Q: The target is bacterial phosphoheptose isomerase: MPPSFQAQLDASLSVLGALGHQAAQIEAIAARIRDTVLSGHMLLTCGNGGSATDAQHLAEELIGRYRGNRRALPAVALTADSAALTCIANDFGYEAVFARQVEGLGRPGDLLVCFSTSGNSPNIIAALRAARARGVGSIALLGKDGGAARTLADLALVVPATDTARIQEAHLQVLHYICEVVEVAMV

The starting binder is an antibody Fv: VH: QVQLVQSGAEVKKPGSSVKVSCKASGYTSMYHEQHWVRQAPGQGLEWMGIIFLISGEAYYNQRFKGRVTITADESTSTAYMELSSLRSEDTAVYYCARDDLFINVMAYWGQGTLVTVSS VL: DIVMTQTPLSLSVTPGQPASISCRSSQSLPERNGPSTRHWYLQKPGQSPQLLIYKQSNKFSGVPDRFSGSGSGTDFTLKISRVEAEDVGVYYCMQDDRGSITFGQGTKLEIK

Predicted complex (target, then binder):
Amino acid sequence: MPPSFQAQLDASLSVLGALGHQAAQIEAIAARIRDTVLSGHMLLTCGNGGSATDAQHLAEELIGRYRGNRRALPAVALTADSAALTCIANDFGYEAVFARQVEGLGRPGDLLVCFSTSGNSPNIIAALRAARARGVGSIALLGKDGGAARTLADLALVVPATDTARIQEAHLQVLHYICEVVEVAMV
Amino acid sequence: QVQLVQSGAEVKKPGSSVKVSCKASGYTSMYHEQHWVRQAPGQGLEWMGIIFLISGEAYYNQRFKGRVTITADESTSTAYMELSSLRSEDTAVYYCARDDLFINVMAYWGQGTLVTVSS
Amino acid sequence: DIVMTQTPLSLSVTPGQPASISCRSSQSLPERNGPSTRHWYLQKPGQSPQLLIYKQSNKFSGVPDRFSGSGSGTDFTLKISRVEAEDVGVYYCMQDDRGSITFGQGTKLEIK
Repeated sequence: MPPSFQAQLDASLSVLGALGHQAAQIEAIAARIRDTVLSGHMLLTCGNGGSATDAQHLAEELIGRYRGNRRALPAVALTADSAALTCIANDFGYEAVFARQVEGLGRPGDLLVCFSTSGNSPNIIAALRAARARGVGSIALLGKDGGAARTLADLALVVPATDTARIQEAHLQVLHYICEVVEVAMV
Repeated sequence: QVQLVQSGAEVKKPGSSVKVSCKASGYTSMYHEQHWVRQAPGQGLEWMGIIFLISGEAYYNQRFKGRVTITADESTSTAYMELSSLRSEDTAVYYCARDDLFINVMAYWGQGTLVTVSS
Repeated sequence: DIVMTQTPLSLSVTPGQPASISCRSSQSLPERNGPSTRHWYLQKPGQSPQLLIYKQSNKFSGVPDRFSGSGSGTDFTLKISRVEAEDVGVYYCMQDDRGSITFGQGTKLEIK
């Protein structure tokens, strides 16, 4: 039998409601992203699958626009260049697809934002390690128990849910909050 | 599981230099970080420096003031620590140590290399 | 540099009894969902150091359940619930915050 829409909606509301218990961490993450891009440093984003789309969504809201017209802000999604992805995967392994881009593009003062529902994907772990090696700051938006990424990133948010879809809904809510924080600072 | 095997013990005169090798085998990754730690006889552990294998960049404890050089050769899976202008107080066991990839903490240690500095 | 101060420096314990080793950092270390930078090592006689507890309270692979770590702010504690003969050696706390690494001075554990 198909699941009840009301039951799924209730699960989503429950997970989103629980984010309120982490408001201070979410505010700290948003402030770090705001300060990075407003100072002219690059935001690098990455993730796998649905989390790759979250990474691209955040980057486009900054280099494009979220709501009002304002100057472009420096952001790039490491998921977007398919030629780079296939080249790196073929020559260095799929573990390296984000890390090699961090190595080449990242500079001290820049910030890597990873979206990962498990926090254990090898290419996310490698990206966090490459950021550390380059003096690039790191933020991880996670779910479940946060995995290894929880303690490798400089700041982490762990959505306390096990369903990937619910975790990604929460990540989108946080992503839009980040965009609001940046927008207000630009006025 | 990574295993680290270091070069053998050395006896050196004051003012000379020593280069200790550390060969890794088993599971390895260019995203590992490798450290050098020394221990003088009857003393505690002293961190000397780190090399990031992905970039080859090294960073040092400033107490050594440019006397230490850490390098790595990926083709042989071997890292090196060179300590120059040796003094008698540099007599110690020198360890290489590699972090665990997922926890980023020194977890895998070589067997140690005794360097004795005497006339 | 962050100074790590261990107490006691020497500890003599009857087998089967608990033991506790304290470590204090000269400044506060991170405690939340970011990196935790405090760890514990054991160096058994004639051996290389081995990792016991990483990131404050996590047991490394193969470490017996009788070992536990805790703490907050500047104060950190390693506990052994029931000391065994194989636990003899020197225990070091370590921090790795912000590109520097410092060890405590060590605590020698002996069996009475």

Where do they meet?

A: On a mostly helical patch around Arg129 and Arg132, reaching to Glu95 and Thr151. Binder residues carry H: or L: for heavy or light chain, target residues have no prefix, and numbering is sequential along each chain. All structures and outcomes here are computed predictions, not measurements. Each round modifies the reference, the best design so far.

Q: H:Leu101, in CDR-H3, rests against Arg129 and hydrogen-bonds to it through its backbone. Does H:L101F compromise binding relative to the start?

A: No, it's a predicted improvement and becomes the reference. Phenylalanine keeps both contacts and adds Glu95, Pro122, Ile125 and Ala126, probably because its ring covers more of the helix surface. Elsewhere, H:Ser29 gains a hydrogen bond to Glu95, while H:Glu33 loses its salt bridge to Arg129.

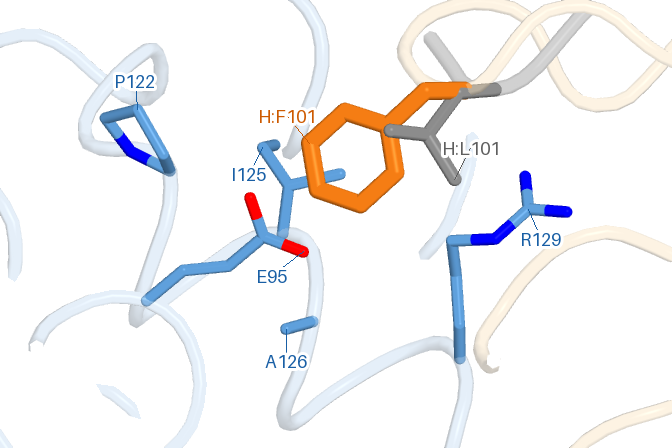
H:L101F with Glu95, Pro122, Ile125, Ala126 and Arg129, showing the old side chain gray, the new orange and target residues blue. Here and below, any dashes link polar atoms that lie close in one sampled model; the description keeps to bonds found in a majority of the models.

Q: H:Glu33, in CDR-H1, still forms a salt bridge with Arg132. How does H:E33Q rate?

A: Very harmful, most likely, with no reliable pose predicted. Glutamine is similar in size but neutral, suggesting that the negative charge matters beside these arginines.

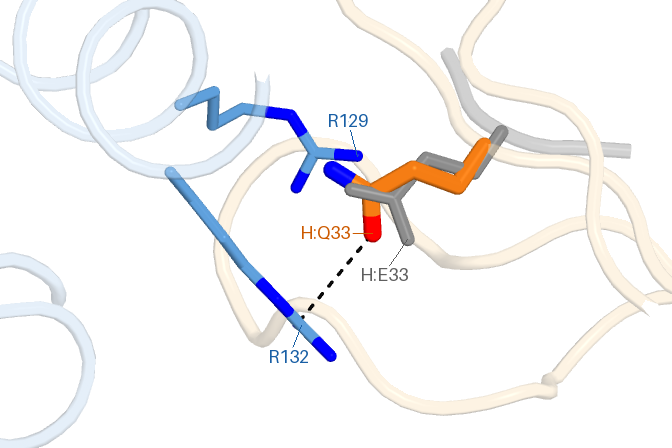
H:E33Q with Arg129 and Arg132.

Q: H:Tyr31 and H:Phe101 both touch Glu95, Ala126 and Arg129; H:Phe52 meets Ala133, and L:Pro35 meets Thr151. Does H:Y31H + H:F52Y + H:F101W + L:P35E weaken or strengthen binding?

A: It weakens predicted binding greatly and is dropped. The binder's placement becomes uncertain, and no single substitution can be blamed.

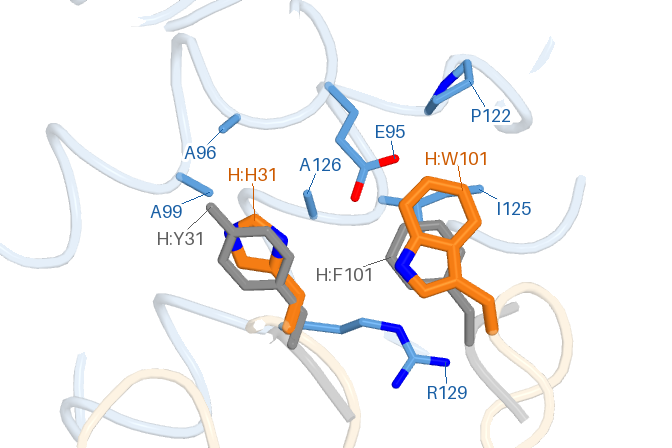
H:F101W + H:Y31H with target residues including Glu95, Ala126 and Arg129.

Q: The backbone of H:Asp100, in CDR-H3, hydrogen-bonds to Arg129. Does H:D100Y render the binder less effective?

A: Yes, far less effective in the prediction, with no dependable pose. A backbone bond alone doesn't explain that; aspartate may support the loop's shape or offset nearby positive charge.

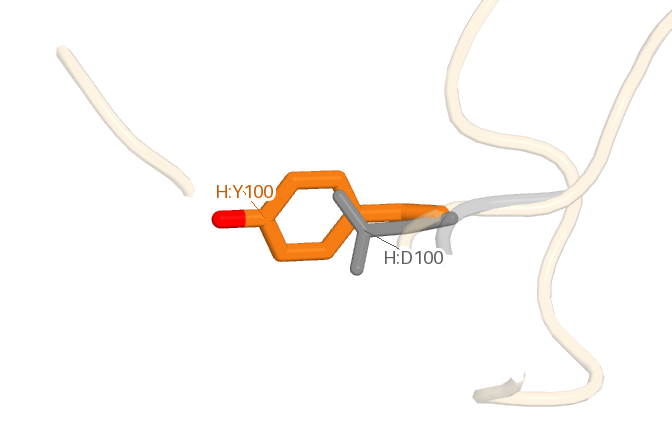
H:D100Y, laid onto the reference's pose.

Q: H:Met30, in CDR-H1, has no consistent target contact. Does H:M30R compromise binding relative to the reference?

A: No, it improves modelled binding and is kept. Arginine forms a salt bridge with Glu103, which also gains a hydrogen bond from H:Tyr31. These apparently outweigh having the positive Arg100 nearby.

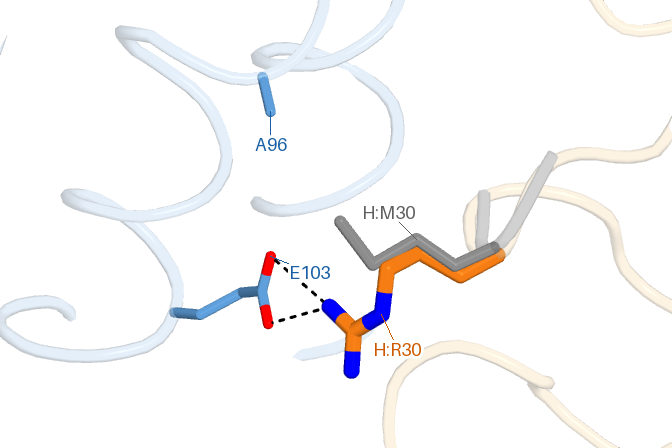
H:M30R with Ala96 and Glu103.

Q: H:Ser55, in CDR-H2, also lacks a regular partner. How would you rate H:S55N?

A: Neutral, most likely, so the reference stands. The modelled asparagine only grazes Ala133, and H:Tyr27 loses a hydrogen bond to Glu95.

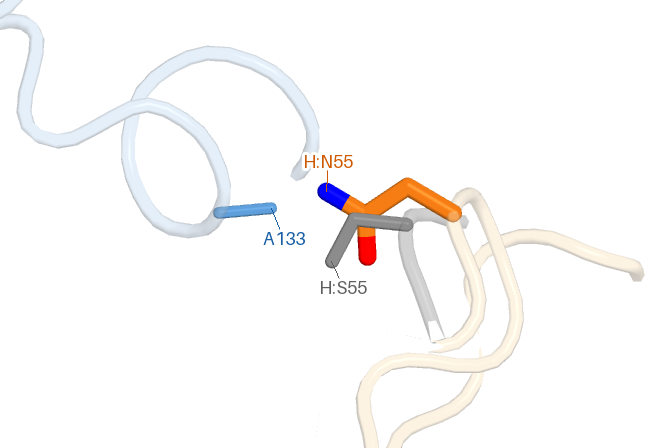
H:S55N with Ala133.

Q: H:Phe102, in CDR-H3, lies against Ile125 and Ala148. Does H:F102Y weaken or strengthen binding?

A: Neither; predicted binding is steady, and phenylalanine stays. Tyrosine meets the same residues, so its hydroxyl seems to add little.

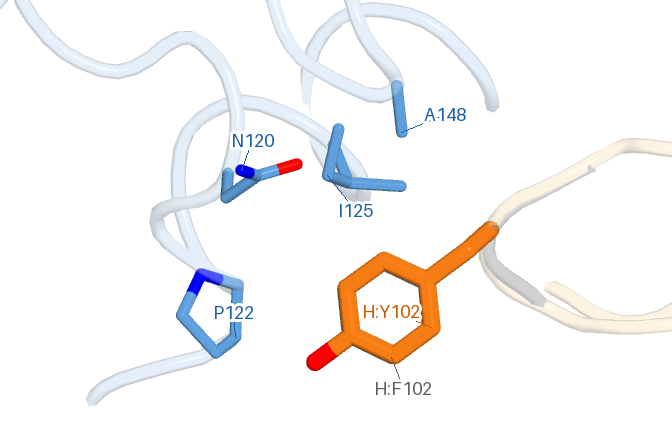
H:F102Y with Asn120, Pro122, Ile125 and Ala148.

Q: H:Gln32 would replace a CDR-H1 histidine that just brushes Arg129. Does H:H32Q make the binder less effective?

A: No, it's computed to be about equally effective and isn't adopted here. Glutamine's contact is just as slight, which may explain the tolerance.

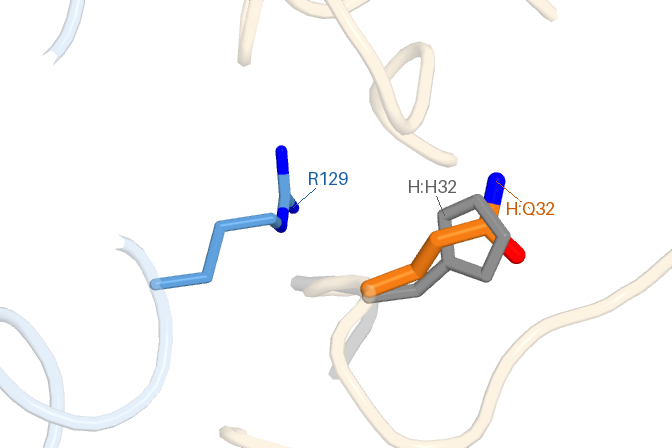
H:H32Q with Arg129.

Q: H:Asp100 and H:Phe101 hold Arg129. In CDR-L1, L:Asn33 hydrogen-bonds to Gln25 and the Ala156 backbone, while L:Gly34 skims Arg150. Does H:D100M + H:F101K + L:N33L + L:G34Y compromise binding?

A: Yes, severely in the prediction, leaving no trustworthy pose. Removing an acid and adding lysine beside Arg129 could be unfavorable, as could losing asparagine's hydrogen bonds, but these effects can't be separated.

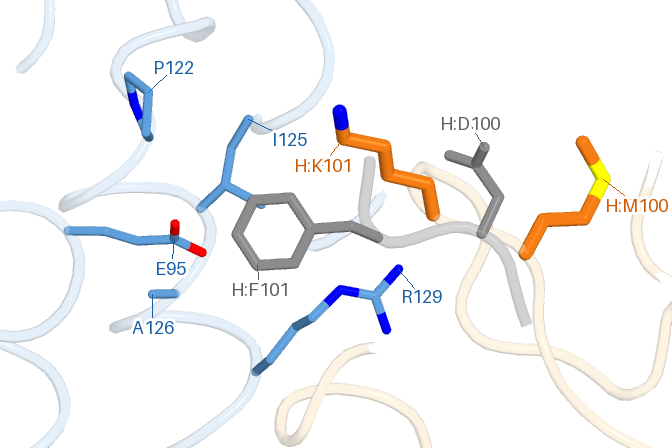
H:F101K + H:D100M with Glu95, Pro122, Ile125, Ala126 and Arg129.

Q: H:His32 lightly touches Arg129, and L:Pro35 grazes Thr151 and Ala153. H:Ser55 and H:Glu57, in CDR-H2, make no lasting contact. How does H:H32Q + H:S55N + H:E57K + L:P35V rate?

A: Beneficial, most likely, and all four carry forward. In the model, L:Val35 sits against Arg150 and Thr151, H:Asn55 hydrogen-bonds to the Ala133 backbone, H:Lys57 brushes Ala133, and H:Gln32 remains marginal. H:Glu33 also regains its salt bridge with Arg129. H:H32Q and H:S55N were neutral alone, so the gain may come from the other two or from the combination.

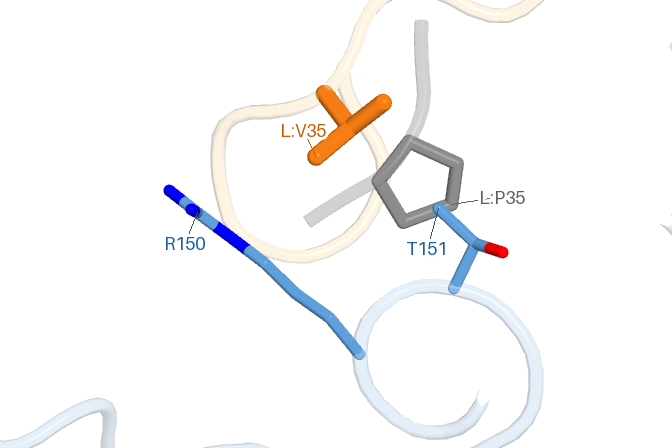
L:P35V with Arg150 and Thr151, the old binder laid onto the new pose.

Q: L:Thr37, in CDR-L1, has no stable hold on the target. Does L:T37L weaken or strengthen binding?

A: It strengthens predicted binding and joins the reference. Leucine settles against Thr151, plausibly because its longer nonpolar side chain spans a gap that threonine cannot.

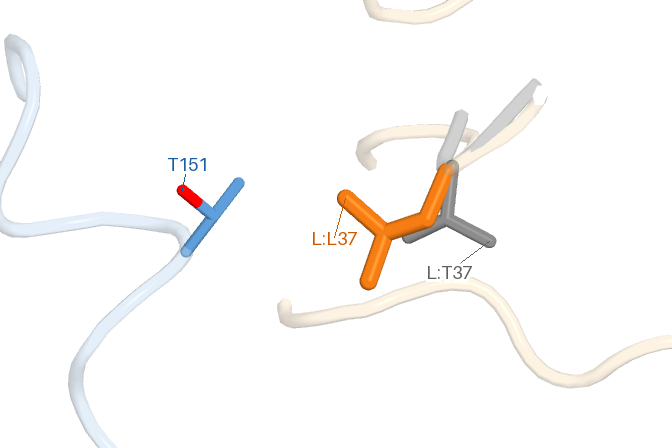
L:T37L with Thr151.

Q: H:Phe101 covers the patch around Ile125, and L:Leu37 meets Thr151. L:Asn33 bonds to Gln25 and the backbones of Arg150, Ala153 and Ala156; L:Arg98, in CDR-L3, contacts Arg132 and Leu152. Does H:F101S + L:N33W + L:L37S + L:R98V render the binder less effective?

A: Yes, it's expected to be far less effective, and no clear pose emerges. The serines remove side chains that helped earlier, and tryptophan may crowd asparagine's site, though each one's share is unknown.

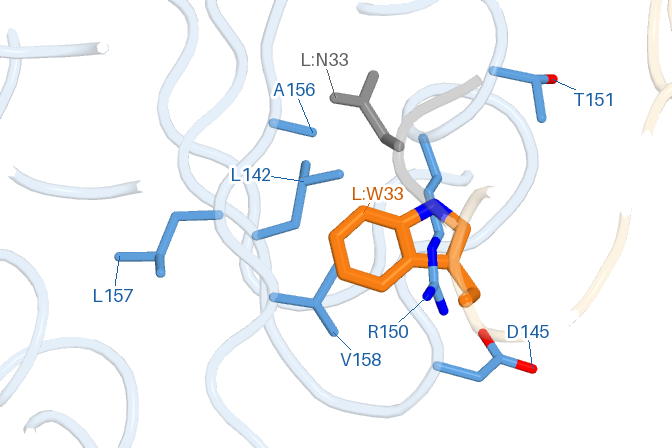
L:N33W, laid onto the reference's pose, with target residues including Arg150, Thr151 and Ala156.

Q: H:Tyr31 lies over Ala96, Ala99 and Ala126 and bonds to Glu103 and Arg129. H:Ile54 touches Glu103 and Ala130, H:Asn104 touches Arg129 and Leu152, and L:Asn33 has its hydrogen-bond network. Does H:Y31W + H:I54Y + H:N104Y + L:N33D compromise binding?

A: Yes, predicted binding falls sharply, and the pose is unresolved. Three larger side chains may not fit, and aspartate cannot donate hydrogen bonds as asparagine does. Neither explanation is tested alone.

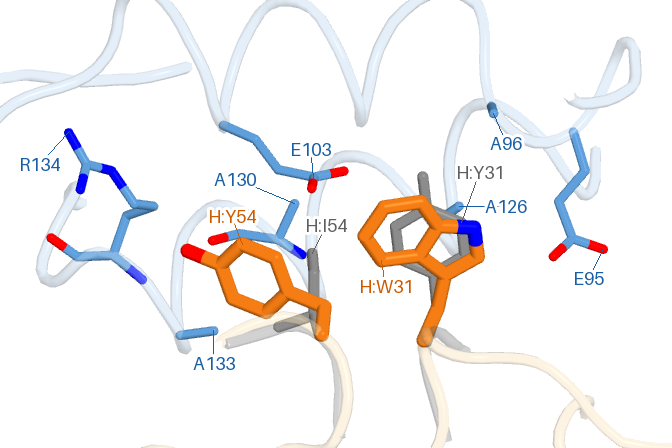
H:Y31W + H:I54Y, laid onto the reference's pose, with target residues including Ala96, Glu103, Ala126 and Ala130.

Q: L:Gln56, in CDR-L2, makes no persistent target contact. How does L:Q56V rate?

A: Most likely neutral, by the prediction, and it isn't kept. Valine doesn't engage the target either, which is presumably why.

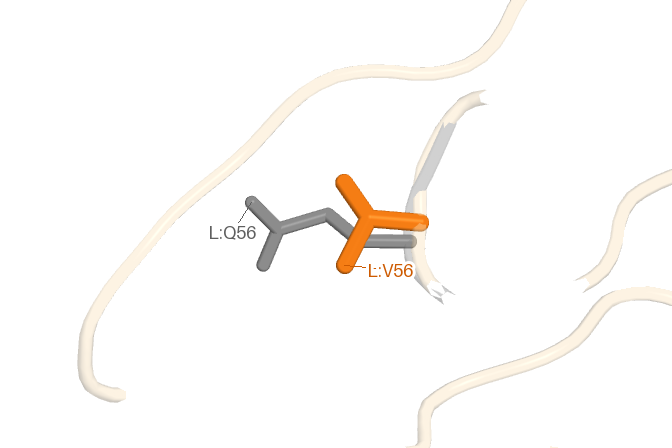
A close-up of L:Q56V.

Q: Which design is best overall?

A: The one carrying H:M30R + H:H32Q + H:S55N + H:E57K + H:L101F + L:P35V + L:T37L. It is predicted to bind far better than the start, with a confidently modelled interface.

Its sequence is: VH: QVQLVQSGAEVKKPGSSVKVSCKASGYTSRYQEQHWVRQAPGQGLEWMGIIFLINGKAYYNQRFKGRVTITADESTSTAYMELSSLRSEDTAVYYCARDDFFINVMAYWGQGTLVTVSS VL: DIVMTQTPLSLSVTPGQPASISCRSSQSLPERNGVSLRHWYLQKPGQSPQLLIYKQSNKFSGVPDRFSGSGSGTDFTLKISRVEAEDVGVYYCMQDDRGSITFGQGTKLEIK

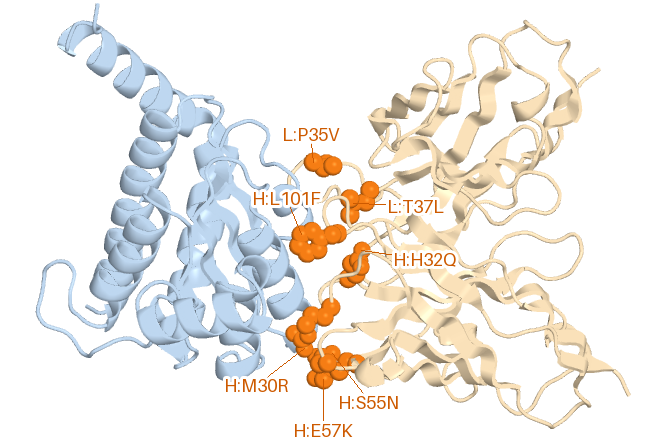
The whole final complex, target pale blue and binder pale orange, with side chains that differ from the start as orange spheres.

Q: What does this target want from a binder?

A: The predictions favor surrounding Arg129 with acids and aromatic rings: H:Glu33 and H:Asp99 for salt bridges, H:Asp100 alongside, and H:Tyr31 and H:Phe101 over the neighboring helices. H:102 accepts phenylalanine or tyrosine. Further out, they favor arginine at H:30 to pair with Glu103 and leucine at L:37 against Thr151. The hydrogen bonds of L:Asn33 and H:Asn55 and the packing of L:Val35 look useful too, though that evidence comes from combined substitutions.

They argue against neutralizing H:Glu33, putting tyrosine at H:100, or replacing several well-engaged residues at once. The predicted gains come from enlarging H:Leu101 to phenylalanine and from giving loosely engaged positions something to reach.